# Fitting a nanobody to the loops of a VOC domain protein

This site on a VOC domain-containing protein from Actinomycetota poses a mixed chemical problem. A loop rich in glycine and proline offers mostly backbone, while aromatic, aliphatic and charged side chains lie close by. A binder has to cover nonpolar surface without stranding polar groups.

Target sequence: MTEQSVQTPIATFDLTVLDTAEPRKLAEFYCAVLGWRIEDASDDWITIRGSGGAGLAFQLAPDHVPPTWPDREVPQQSHLDLNVPNLDVGEQRVVALGARPTGIPGGDSTFRVFLDPSGHPFCLCLNAG

Starting nanobody: EVQLVESGGGVVQPGGSLRLSCAASGFTVGSANMYWYRQAAGIERELIASIDYLGTIEYVKSVKGRFTISRDNSENTMYLQMNSLRAEDTGLYYCATTYASRVGLTVEEHWGQGTLVTVSS

Predicted starting complex, target first:
């Protein structure tokens, strides 16, 4: 008998959590960007979820210090990549929702870096197809 | 790909004028941080002018009042108008921008090939 190349998963993915001093503001931003809805909300925690089951949550951190990207004093350590069909249209639309542009394009012209309303860097990435 | 192509360099007499162009592709000039550098023979490149994505312009003291940076978003081109040229302005002129690498989102510089300006009698 050959060894099984696939193992039974220990867990299923649920959601990613972002720290923020303003959970509702950030949740509403990402709901508008992704077309998702608030699933659960409290003073210190908000979950948003898409129709496919993917999720984000926003956990209250009153002393949150955002990354200083592109400066390295407080380096970013993780970020969201979000797919768009057109980078120019995507940029226009997220900026209208409150994302901050950085003036720093992606070097291969397939992505651009923005800051969300809490200062987290995120990328808009051009769909391959 | 991010690309920058300088043009407009040449030979000019002292007191003359030149207009340099920096044609950009792969990004929007009006939404980027853009720079002009020059390099005289045997010395390091020096920043001489910049325009940031908000439209804020800075010049070094040696060119302030003589050089003017501008941009034309419809042509995706940045310009450097150089007036009252002096011998010490001779050098290779580069435009540059900063970009994010896919390696850790590290910010790096991209440079054109340069255009030569010679100020001589």
């Amino acid at each position: 008998m050959t060894e099984q190349s696939v193992q039974t998963p220990i867990a299923t993915f649920d959601l990613t959590v972002l720290d923020t001093a303003e959970p509702r503001k950030l949740a509403e931003f990402y709901c508008a960007v992704l077309g998702w809805r608030i699933e659960d909300a409290s003073d210190d925690w908000i979950t948003i979820r898409g129709s496919g089951g993917a999720g984000l949550a926003f956990q209250l951190a009153p002393d949150h210090v955002p990354p200083t990207w592109p400066d390295r004093e407080v380096p970013q350590q993780s970020h969201l990549d979000l797919n768009v069909p057109n980078l120019d249209v995507g940029e226009q639309r997220v900026v209208a929702l409150g994302a901050r542009p950085t003036g720093i394009p992606g070097g291969d012209s397939t992505f651009r870096v923005f800051l969300d309303p809490s200062g987290h860097p995120f990328c808009l990435c051009l769909n391959a197809g | 790909e991010v690309q920058l192509v300088e043009s407009g360099g040449g030979v000019v007499q002292p007191g003359g004028s030149l207009r340099l162009s920096c044609a950009a592709s792969g990004f929007t000039v009006g939404s980027a941080n853009m720079y002009w550098y020059r390099q005289a023979a045997g010395i390091e490149r020096e920043l001489i002018a910049s325009i940031d994505y908000l439209g804020t312009i800075e010049y070094v003291k040696s060119v302030k009042g003589r050089f003017t940076i501008s941009r034309d978003n419809s042509e995706n081109t940045m310009y450097l108008q150089m007036n009252s040229l002096r011998a010490e302005d001779t050098g290779l002129y580069y435009c540059a921008t900063t970009y994010a690498s896919r390696v850790g989102l590290t910010v790096e510089e991209h440079w054109g090939q340069g255009t030569l300006v010679t100020v001589s009698s």

All structures and effects on binding described here came from computational prediction, with no laboratory measurement. Numbering is sequential along each chain and follows no antibody scheme.

Initially, the binder's CDR3 supplied most of the interface. Its A100 paired backbone to backbone with target P105 and G107, its R102 formed a salt bridge with target D108, and its L105 and V107 lay against target W69 and nearby residues.

## 1. G26A and R102K

The short version for G26A with R102K was likely no change in predicted binding. Binder A26 kept the backbone hydrogen bond to target S109. Binder K102 lost arginine's hydrogen bond to target T110 but retained the D108 salt bridge and F111 contact, suggesting that either long, cationic side chain could serve. The starting design was kept.

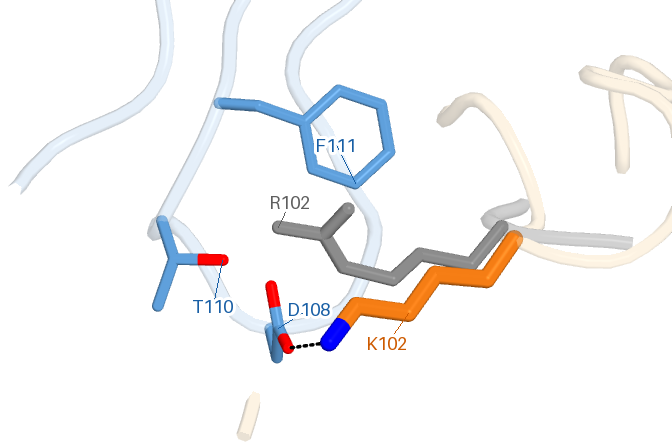
R102K beside target D108, T110 and F111, with the old side chain gray, the new one orange and target residues blue. Only one of the repeated predictions is pictured each time, with dashes for its possible hydrogen bonds; the description keeps to bonds found in a majority of the models.

## 2. T98M and G104N

With T98M and G104N in the binder, predicted affinity held steady. Binder residue 98 only grazed the target loop in either form. Binder N104 gained a backbone hydrogen bond to target Q76, which glycine had merely brushed, but without evident benefit. Neither substitution was retained.

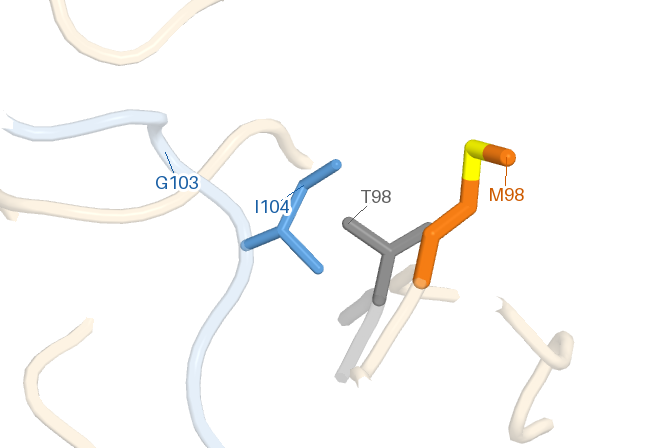
T98M with target G103 and I104.

## 3. S31H and L105I

For S31H with L105I, computed binding worsened, and the mutant was dropped. Binder S31 had been peripheral, whereas binder L105 had nestled among target W69, H79, F111, V113 and C123. Isoleucine branches closer to the backbone and may have fitted poorly there, but no reliable pose emerged to help separate the two substitutions.

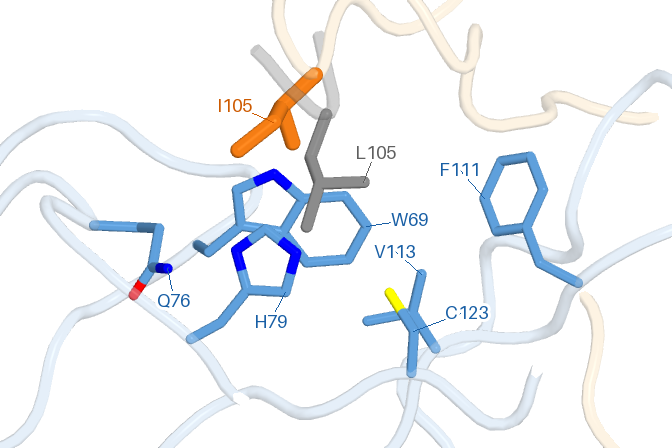
L105I among target W69, H79, F111, V113 and C123.

## 4. T98S and A100S

Relative to the best design so far, T98S with A100S seemed to leave modelled complex formation unaffected. Binder S98 remained marginal, while S100 kept alanine's contacts and added a hydrogen bond to the backbone of target I104. Elsewhere, binder Y53 gained a hydrogen bond to target E91, but binder V2, G26 and F27 lost contacts. Gains and losses may have cancelled, and the pair was set aside.

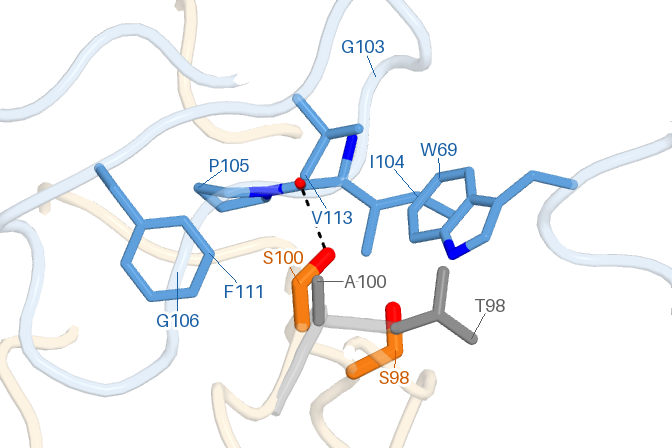
A100S and T98S with target W69, I104, P105 and F111.

## 5. Y99R and A100Y

For Y99R with A100Y, the prediction was likely worse binding. Binder Y99 had rested on target P105 and G107, and binder A100 on target W69 and F111. The mutant could not be placed with confidence and was discarded. Tyrosine may have been too large for position 100, although losing the ring at 99 could also have mattered.

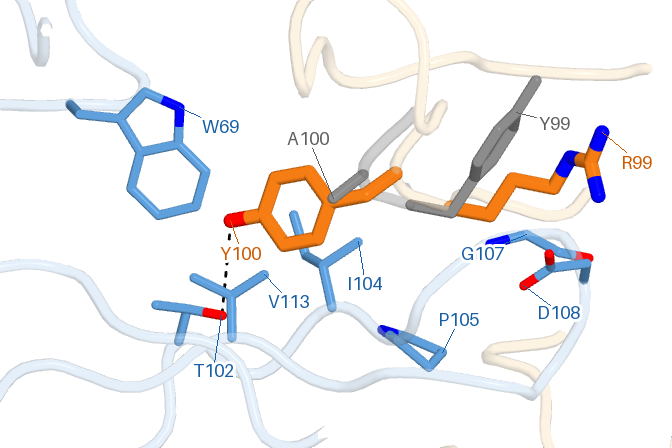
A100Y and Y99R with target W69, I104, P105 and G107.

## 6. G26N and S101W

When the binder carried G26N and S101W, its predicted affinity rose, making this the best design so far. Neither new residue touched the target consistently: binder position 26 lost its backbone hydrogen bond to target S109, and position 101 its faint contact with target F111.

Elsewhere, binder S31 now hydrogen-bonded to target S109 and binder Y53 to target E91, while binder V2, F27 and N33 gave up contacts. The benefit may therefore have been indirect, and neither substitution could be credited alone.

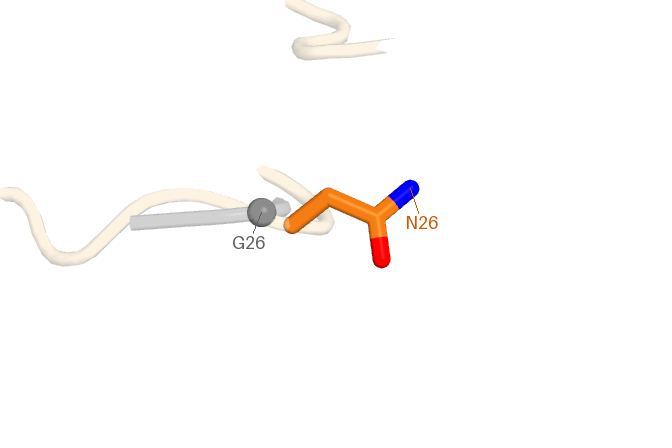
G26N, with the old binder laid onto the new pose and no target residue near enough to draw.

## 7. A100V and W101T

Next came A100V with W101T, and computed binding improved. Binder V100 kept alanine's backbone hydrogen bonds and its packing against target W69 and F111, and extended that packing to target I104, P105 and V113. Binder T101 just brushed target F111, where tryptophan had made no lasting contact. Valine plausibly filled spare nonpolar space, though its effect was not isolated. Both substitutions were carried forward.

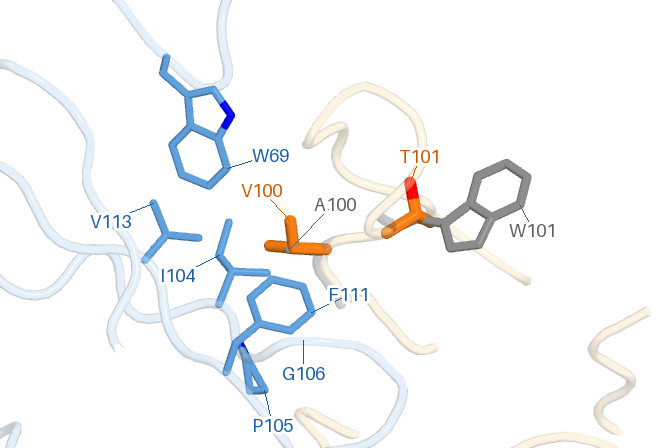
A100V and W101T with target W69, I104, P105, F111 and V113.

## 8. V100L and V107W

Against the best design so far, V100L with V107W seemed to strongly disfavor the modelled complex. Binder L100 lost packing against target I104, P105 and V113, along with the backbone bond to that proline. Binder W107 kept target I104 but lost W69 and P70. The larger side chains probably shifted the binder, and new CDR1 contacts did not compensate. The mutant was rejected.

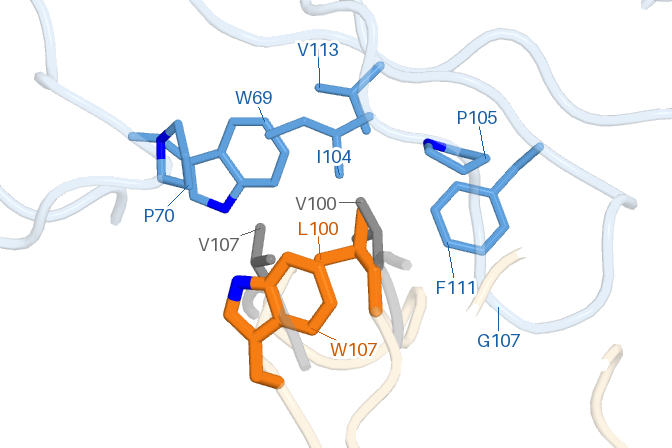
V100L and V107W with target W69, P70, I104, P105 and F111.

## 9. V100T and L105H

In short, V100T with L105H likely weakened predicted binding, and neither was kept. Binder T100 preserved the backbone pairing but no longer packed against target P105 or V113. Binder H105 left leucine's place beside target H79, V113 and C123 and only skimmed W69 and R72. Both substitutions added polarity where hydrocarbon had fitted, which may explain the loss.

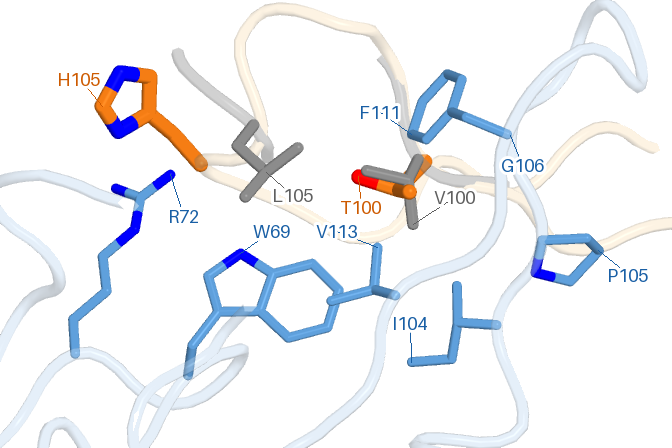
V100T and L105H with target W69, R72, P105, F111 and V113.

## 10. L54H and V100M

With L54H and V100M, the binder's expected affinity fell. In CDR2, H54 turned a glancing contact with target E91 into a hydrogen bond. However, binder M100 lost packing against target P105, and binder V107 came away from target W69. The longer methionine may have disturbed the seating of CDR3. The pair was not adopted.

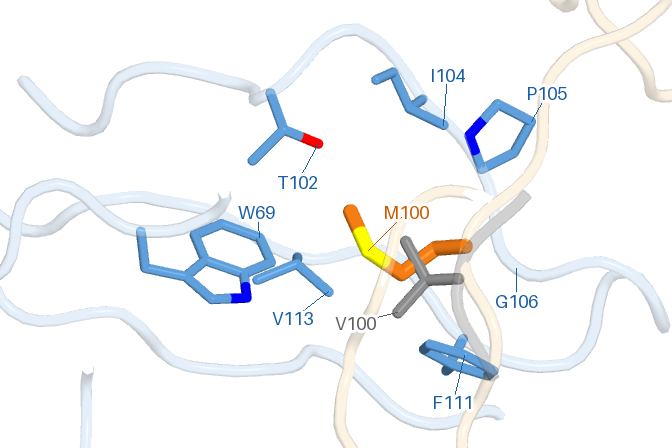
V100M with target W69, I104, P105, F111 and V113.

## 11. Y53H and V107I

For Y53H with V107I, computed binding worsened, so neither went forward. Binder H53 still hydrogen-bonded to target E91 but lost tyrosine's packing against it. Binder I107 touched target W69, P70 and I104 just as valine had. The smaller ring at 53 or the extra bulk at 107 could have been responsible; the contacts did not settle it.

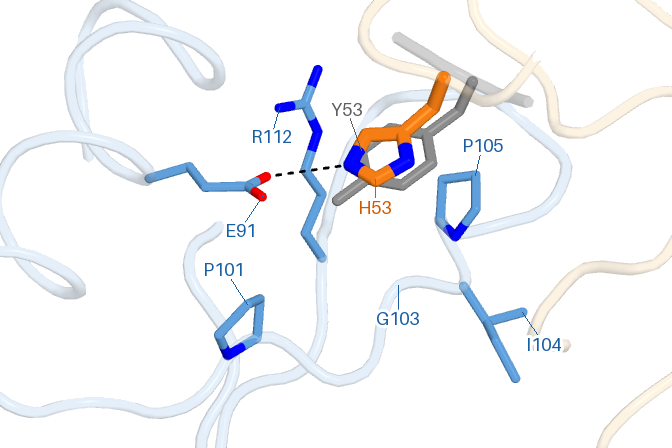
Y53H with target E91, G103, P105 and R112.

## 12. F27I and Y53R

Compared with the best design so far, F27I with Y53R appeared to disfavor the predicted complex. Binder residue 27 stayed at the fringe, near target G107. Binder R53 formed a salt bridge with target E91, but gave up tyrosine's packing against E91 and R112 and brought positive charge close to the latter. Repulsion may have offset the new ion pair. The mutant was dropped.

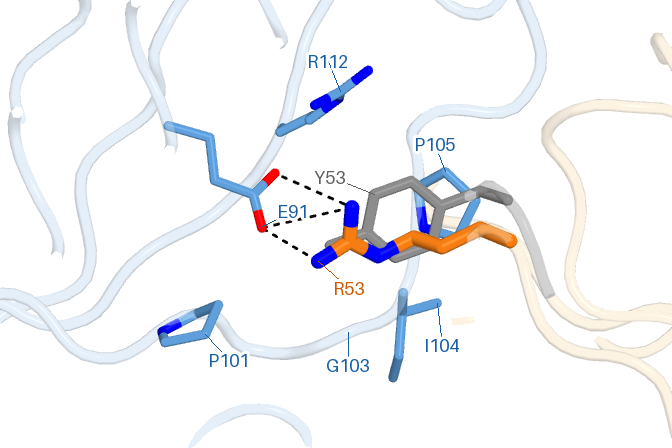
Y53R with target E91, G103, P105 and R112.

## 13. N33L and V100L

The prediction for N33L with V100L was likely much worse binding. Binder L33 traded asparagine's hydrogen bond to the target G103 backbone for packing against target I104 and P105. Binder L100 lost packing against that proline, binder V107 lost target W69 and I104, and binder L105 exchanged target C123 for F111. This again suggested crowding at position 100, though the missing hydrogen bond may have contributed. Neither substitution was kept.

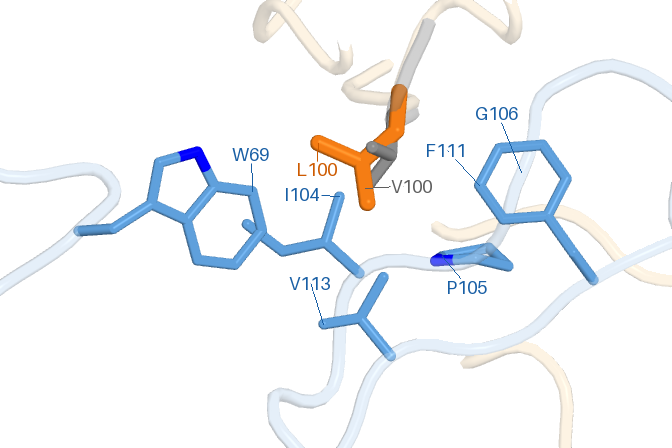
V100L with target W69, I104, P105, F111 and V113.

## 14. T98Y and L105N

Once the binder carried T98Y and L105N, its predicted affinity fell sharply, and the pair was discarded. Binder Y98, like threonine, scarcely reached target I104. Binder N105 kept the backbone hydrogen bond to target W69 but lost leucine's packing against H79, V113 and C123. Losing that hydrophobic contact seemed the likelier cause.

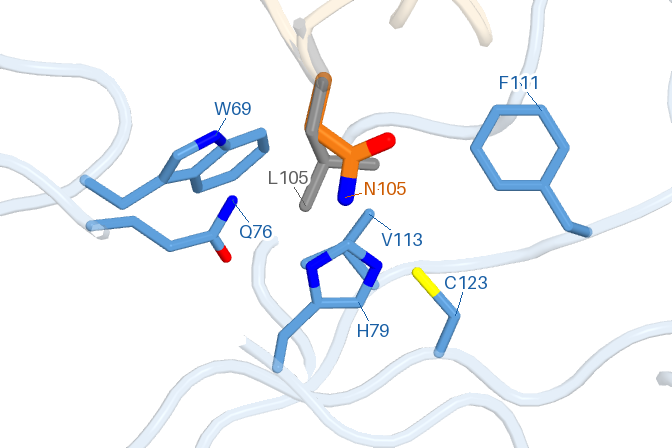
L105N with target W69, H79, V113 and C123.

## 15. R102Y and L105H

For R102Y with L105H, computed binding worsened greatly. Binder R102 had engaged target T110 and F111, and binder L105 the patch around target H79. The mutant gave no trustworthy pose and was rejected. The result fitted a preference for leucine at 105, without excluding harm from tyrosine at 102.

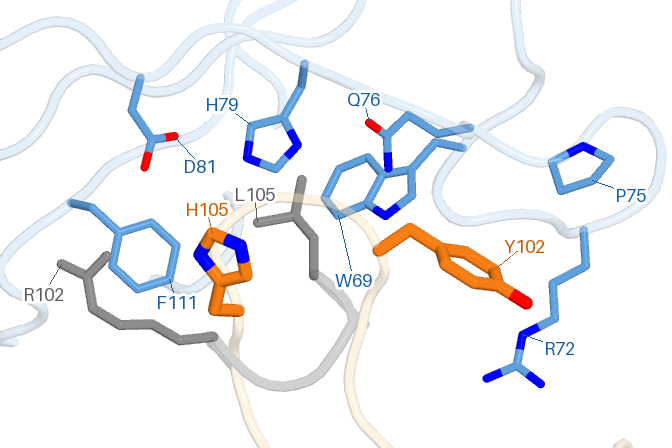
L105H and R102Y with target W69, R72, H79 and F111.

## 16. F27Y and R102Q

Relative to the best design so far, F27Y with R102Q seemed to leave predicted complex formation unchanged. Binder Y27 packed against target G107, which phenylalanine had only grazed. Binder Q102 stayed on target F111 and hydrogen-bonded to D108 in place of T110, suggesting that positive charge was dispensable here. The pair was not retained.

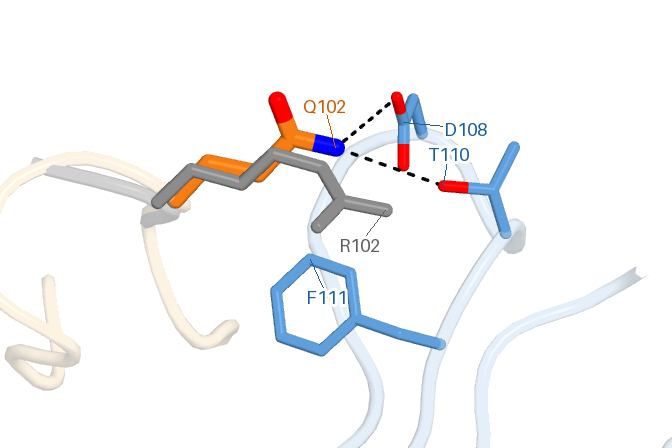
R102Q with target D108, T110 and F111.

## 17. T98R and T106S

The short version for T98R with T106S was likely better predicted binding, and both were kept. Binder R98 touched target I104 as lightly as threonine had, and binder residue 106 had no persistent target contact before or after. The contacts did not explain this gain.

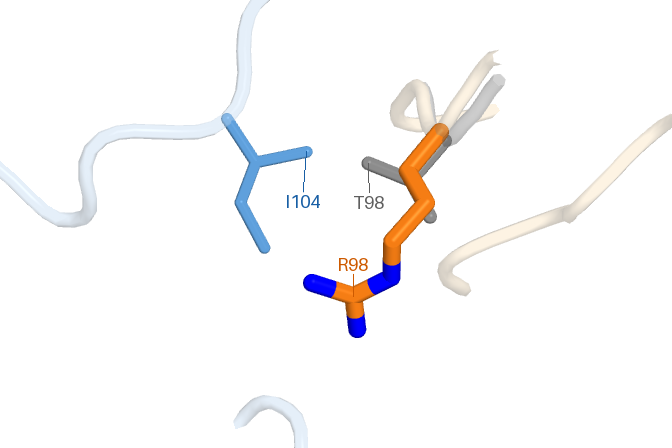
T98R beside target I104.

## What this target wants from a binder

Mutant 17 was the best design overall, differing from the start by G26N, T98R, A100V, S101T and T106S. Its predicted binding was far better than the starting design's, with moderate confidence in the modelled interface.

Final sequence: EVQLVESGGGVVQPGGSLRLSCAASNFTVGSANMYWYRQAAGIERELIASIDYLGTIEYVKSVKGRFTISRDNSENTMYLQMNSLRAEDTGLYYCATRYVTRVGLSVEEHWGQGTLVTVSS

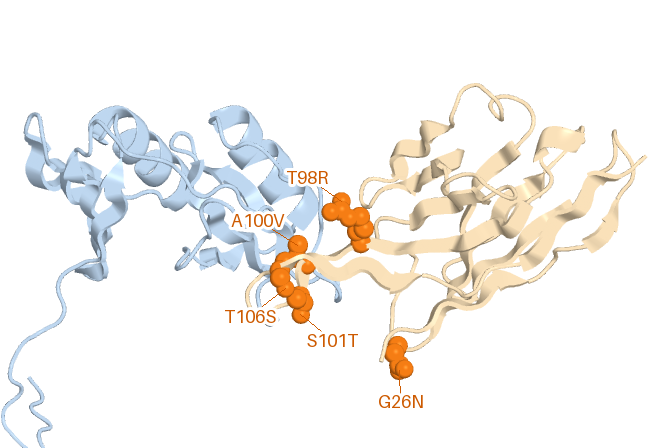
The whole final complex, with the target pale blue, the binder pale orange and side chains that differ from the start as orange spheres.

Because substitutions came in pairs, preferences at single positions remain inferences. The predictions favored a compact aliphatic core in CDR3: valine at 100, pairing with the target loop's backbone beside target W69 and F111; leucine at 105, against target H79 and C123; and valine at 107, against target W69, P70 and I104.

Around that core, they favored tyrosine at binder position 53, spanning target E91 and R112, and accepted arginine, lysine or glutamine at binder position 102. The best design also placed binder Y99 against target G107, with the small polar binder residues S31 and N33 hydrogen-bonding to target S109 and G103, respectively.

The predictions disfavored mutants with anything larger than valine at binder positions 100 or 107, a polar residue or isoleucine at 105, or histidine or arginine at 53. An added hydrogen bond or salt bridge did not reliably improve predicted binding, particularly when close packing was lost along the way.